# Fitting a nanobody to an Acinetobacter glycosyltransferase

How does a binder cover an oily patch while satisfying the polar groups that run through it? This site on an Acinetobacter beta-1,6-N-acetylglucosaminyltransferase combines leucines, isoleucines, a methionine and tyrosines with charged side chains and a loop whose exposed backbone offers hydrogen bonds.

The target sequence, possibly one domain of the enzyme: MNFIYGIMCHQLTNPLVYLVNELIKSPNSKILIHIGRKSDLDHIKKSLPSSSQIEFLTERVDVHWGGYTQIEATLKLLNYANQFDYSYFSLLSGDDIPLMPIENIDKYLLNSRSLAKVKNCLY

The starting nanobody: QVQLQESGGGLVQAGGSLRLSCAAAGRISDLKTMGWFRQAPGKEREFVGTMLLSSGETYYADSVKGRFIISRDNAKNTVYLQMNSLKPEDTAVYYCAADRFFFLRGGEPDYWGQGTQVTVSS

All structures here are predicted, and the binding outcomes are computed from their interfaces rather than measured. Residues are numbered sequentially along each chain, not by an antibody scheme. Every swap is in the binder, and each variant is built on and compared with the best design so far.

In the starting model, the binder's CDR3 loop hydrogen-bonds along the target loop from D95 to L99. Binder F103 nestles among target Y5, L19, L23, L92, I97, P98 and I105, while CDR1 and CDR2 cover the neighbouring surface.

1. What does L to R at position 52 do? Predicted affinity decreases sharply. Binder L52, in CDR2, rests against target M100, and with arginine there the nanobody has no reliable modelled placement. A charged group is probably a poor partner for this nonpolar surface, where it would shed water with little in return.

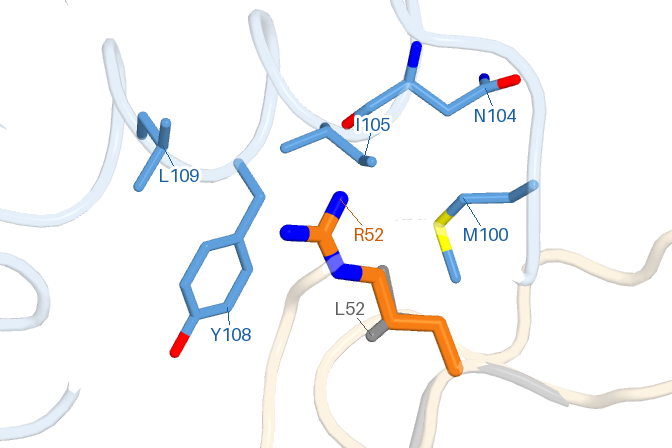
L to R at position 52, overlaid on the earlier pose near target M100, I105 and Y108, with the old side chain gray, the new one orange and target residues blue. Throughout, dashed lines are the polar contacts of just the one model drawn; the text follows the consensus of the predictions, so the two can differ.

2. How does G to A at position 106 fare? The variant is predicted to bind worse. This CDR3 residue keeps its backbone hydrogen bond to target D96, but binder T33 loses contact with target L99. The added methyl group may restrict the loop's shape and shift the fit elsewhere.

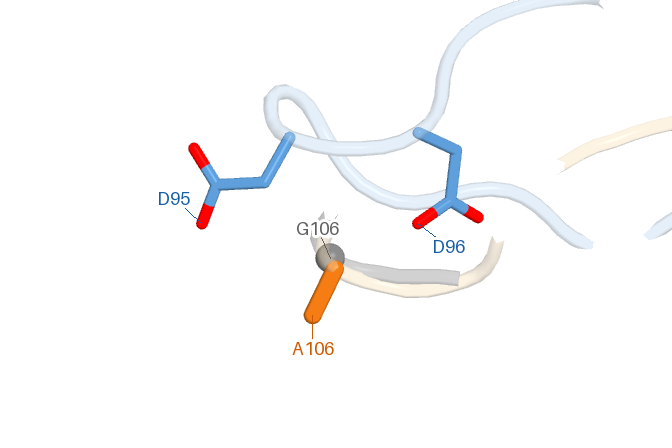
G to A at position 106, beside target D95 and D96.

3. What follows from E to S at position 57? The swap is expected to reduce affinity greatly. Binder E57, in CDR2, forms a salt bridge with target K107, which a short, neutral serine cannot reproduce. That may contribute, but the variant yields no trustworthy complex in which to check.

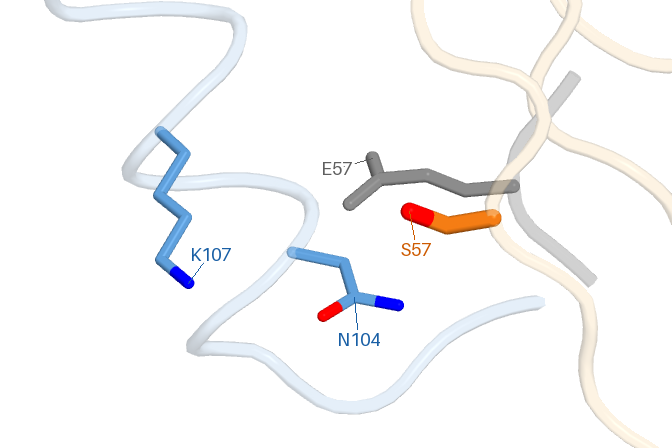
E to S at position 57, near target N104 and K107.

4. What about combining Y to H at position 59, R to H at position 100 and L to E at position 104? Predicted binding is far worse, and the pose becomes uncertain. Binder Y59, in CDR2, lies against target M100, P101 and N104 and hydrogen-bonds to N104. In CDR3, R100 only grazes target N120 and Y123, while L104 touches target L99 and pairs backbones with I97. A carboxylate beside those nonpolar residues could be costly, but no single swap can be blamed.

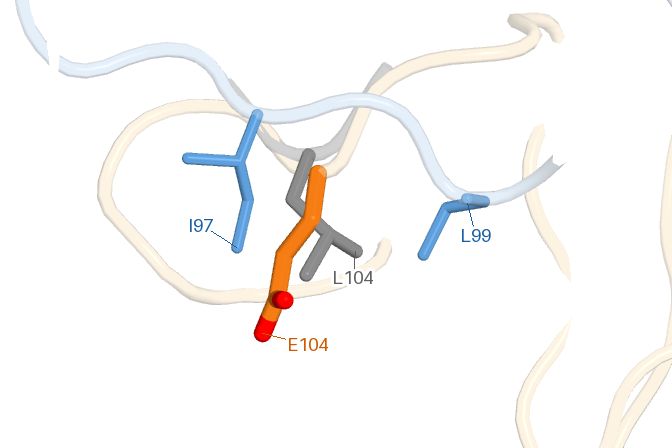
L to E at position 104, beside target I97 and L99.

5. How does Y to L at position 59 do by itself? Predicted affinity falls steeply, with no dependable binding arrangement. Leucine is hydrophobic, but it lacks the broad ring that covers target M100 and P101 and has no side-chain group to bond with N104. Tyrosine's shape, its hydroxyl or both seem to matter.

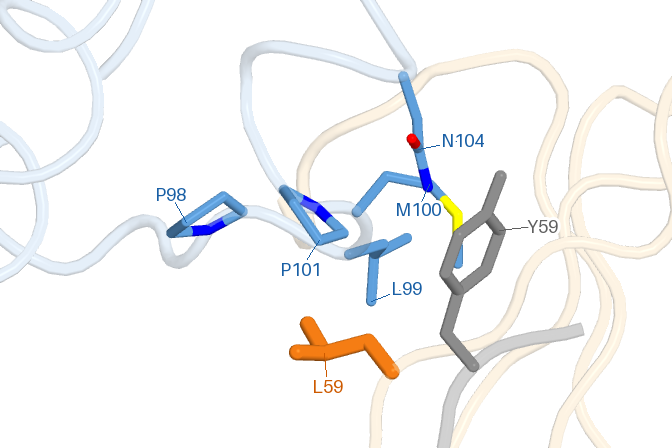
Y to L at position 59, with target M100, P101 and N104.

6. What happens with L to Y at position 104? This variant is predicted to bind much worse. Leucine fits against target L99 while its backbone bonds to target I97, whereas the tyrosine version cannot be placed with confidence. A rigid ring may be too bulky where the backbones approach so closely.

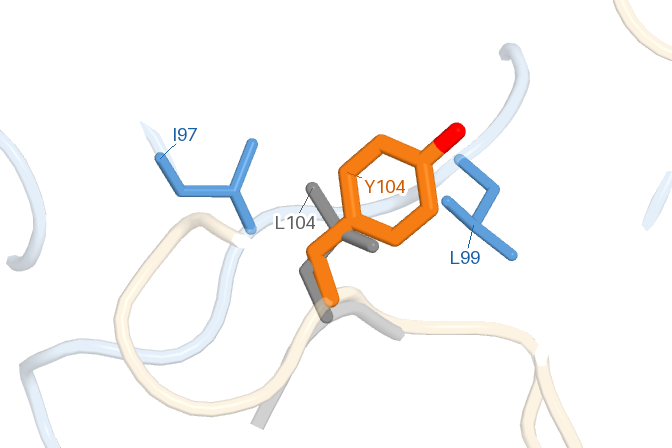
L to Y at position 104, next to target I97 and L99.

7. What comes of T to F at position 33? Predicted affinity increases, and this becomes the best design so far. Threonine in this CDR1 position touches target L99, and phenylalanine reaches M100 as well, plausibly covering more oily surface. The gain comes even though binder E57 loses its salt bridge to target K107 and binder F101 parts from target N120. That bridge alone is therefore unlikely to explain variant 3.

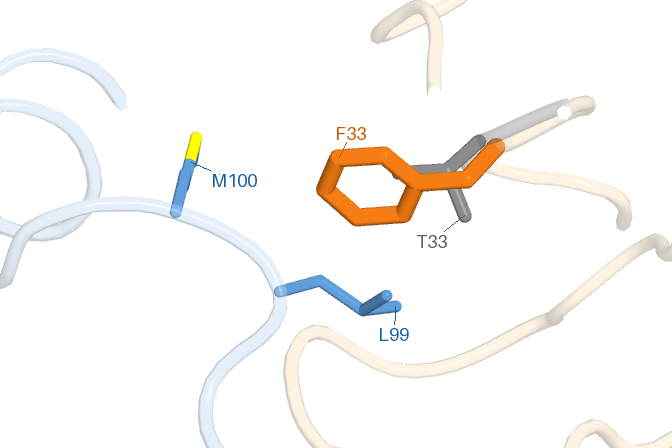
T to F at position 33, with target L99 and M100.

8. How do T to W at position 50, D to N at position 99 and L to M at position 104 fare together? They are expected to enhance affinity, and all three are carried forward. In CDR2, tryptophan sits against target L99, which threonine only brushed. In CDR3, N99 keeps the contact with target L99 without aspartate's charge, and M104 preserves leucine's contacts with target I97 and L99, backbone bond included. A fuller, less charged cover for target L99 is a reasonable explanation, though the credit belongs to the set.

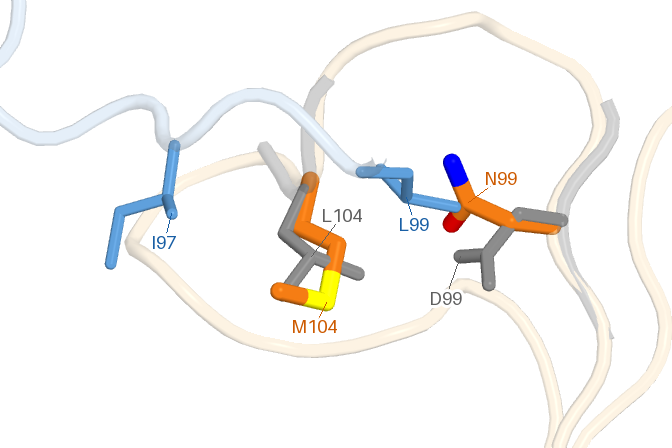
L to M at position 104 and D to N at position 99, beside target I97 and L99.

9. What is the effect of S to I at position 54? Predicted affinity decreases. Isoleucine in this CDR2 position leans on target Y108, which serine hardly reaches, and the salt bridge to target K107 returns. However, binder Y59 loses its packing against target N104, and binder F101 comes away from target L92. The new contact may come at the expense of the wider fit.

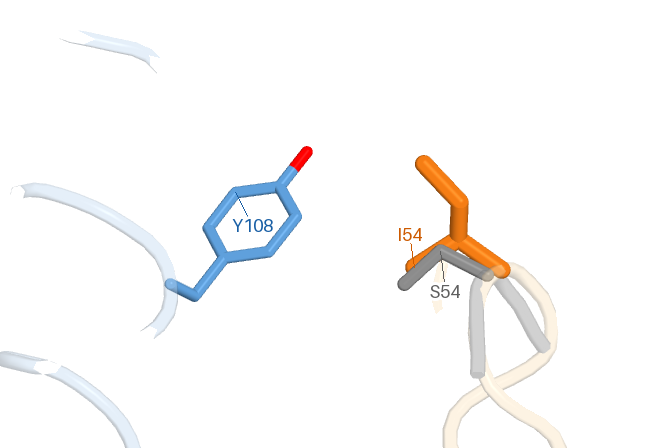
S to I at position 54, next to target Y108.

10. What does D to V at position 110 bring? A large decrease in predicted affinity. Neither residue at this CDR3 position holds a steady contact with the target. Elsewhere, binder G106 gains a backbone bond with target D95, and binder F101 leaves target L92. These changes do not explain so large a drop, though an effect on loop shape is possible.

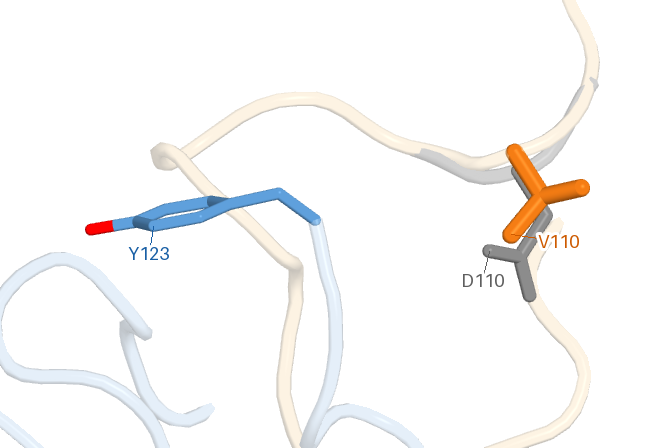
D to V at position 110, shown with target Y123.

11. How does L to I at position 52 turn out? The variant is predicted to bind better and becomes the best design so far. Isoleucine keeps the contact with target M100 and adds Y108, although binder F33 no longer rests on target M100, nor binder Y59 on target N104. Together with variant 1, this suggests a nonpolar spot where the branching of the side chain matters.

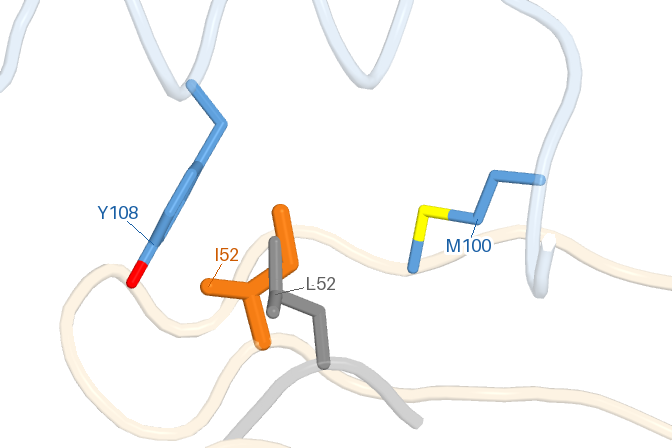
L to I at position 52, with target M100 and Y108.

12. And G to Y at position 107? It is expected to reduce affinity substantially. Tyrosine in this CDR3 position meets target I97 but gives up glycine's backbone bond with target D95. Binder G106 switches its bond from target D96 to D95, and binder F101 loses target N120. Accommodating the ring appears to disturb the pairing of the two loops.

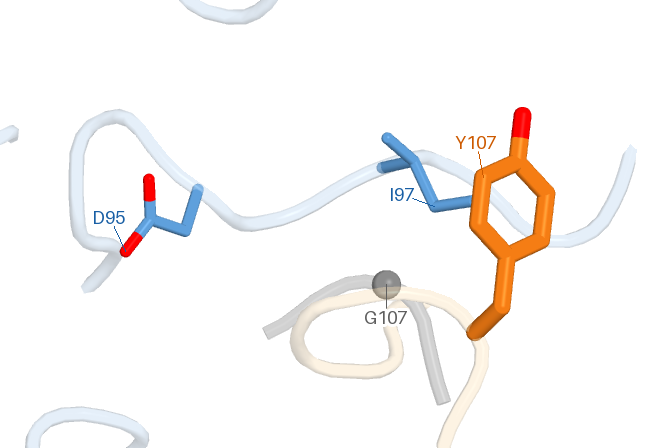
G to Y at position 107, near target D95 and I97.

13. What results from F to I at position 102, R to H at position 105 and G to R at position 107? Predicted affinity is essentially unchanged, so these CDR3 swaps are not kept. Binder I102 retains the backbone bond to target L99 and the contacts with I105 and Y108, and adds M100. Binder H105 stays against target Y123, trading a hydrogen bond to the backbone of target C121 for one to D96. Binder R107 reaches target I97 while keeping the D95 backbone bond that tyrosine lost. Glycine thus seems dispensable at position 107 in this combination, though gains and losses may be cancelling.

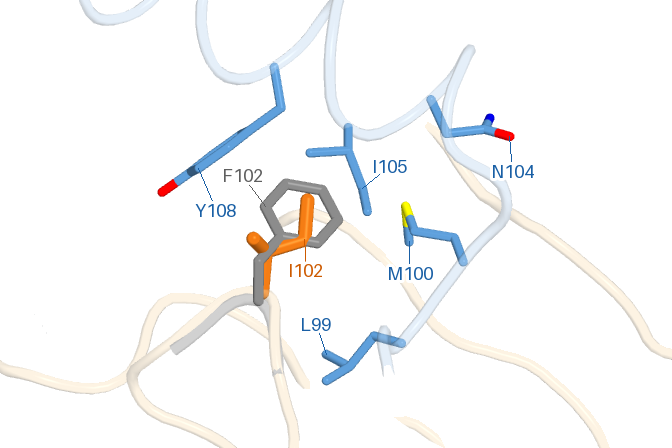
F to I at position 102, among target L99, M100, I105 and Y108.

14. Where do F to S at position 33, W to T at position 50 and M to R at position 104 lead? Predicted binding is much weaker, and no convincing complex emerges. All three original side chains touch target L99. Replacing two rings with small polar groups and adding a charge probably dismantles its hydrophobic cover, but the effects cannot be separated.

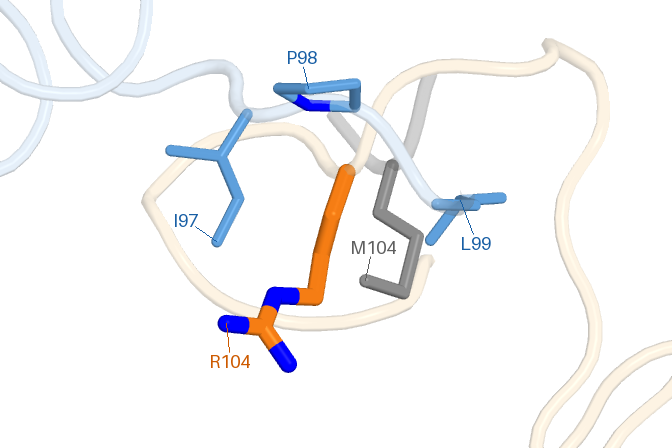
M to R at position 104, beside target I97, P98 and L99.

15. What about W to T at position 50, I to K at position 52 and M to I at position 104? Predicted affinity decreases greatly, leaving the pose unresolved. The swaps remove the ring on target L99, put a charge by target M100 and Y108, and reshape the side chain against target I97. The lysine recalls the arginine of variant 1, although any of the three could contribute.

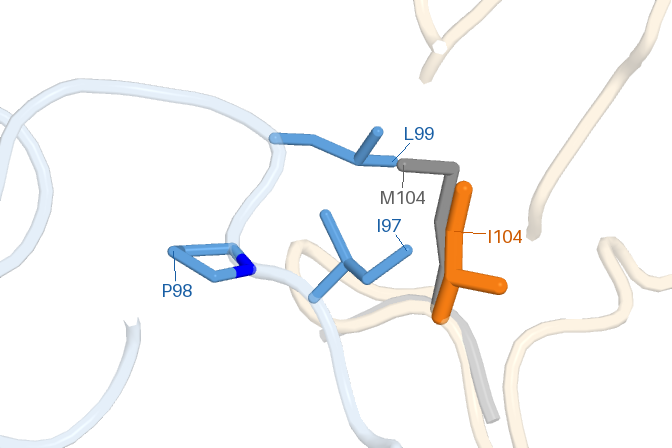
M to I at position 104, beside target I97, P98 and L99.

The best design overall is variant 11, which is predicted to bind far better than the start and has a confidently modelled interface. It carries F33, W50, I52, N99 and M104.

Its sequence: QVQLQESGGGLVQAGGSLRLSCAAAGRISDLKFMGWFRQAPGKEREFVGWMILSSGETYYADSVKGRFIISRDNAKNTVYLQMNSLKPEDTAVYYCAANRFFFMRGGEPDYWGQGTQVTVSS

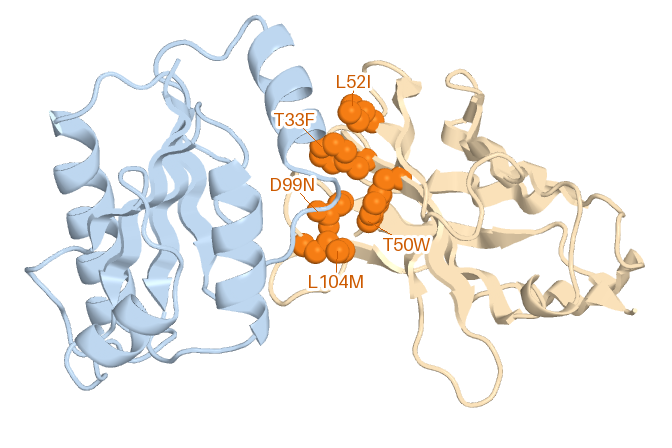
The final complex, with the target pale blue, the binder pale orange and the side chains that differ from the start as orange spheres.

For this target, the predictions favor a CDR3 that follows the exposed loop, with backbone hydrogen bonds from binder positions 102, 104, 106 and 107 to target L99, I97, D96 and D95 respectively. Binder F101 and F103 supply aromatic packing, though neither is varied, and position 102 offers a hydrophobic side chain to target I105 and Y108. Around target L99 and M100, the preferred cover is uncharged and mostly nonpolar: phenylalanine at 33, isoleucine at 52, and W50, N99 and M104 as a group.

The predictions also favor keeping binder S54, E57, Y59, G106 and D110. They argue against a positive charge at 52, tyrosine at 104 or 107, and extra local contact that unsettles the rest of the interface.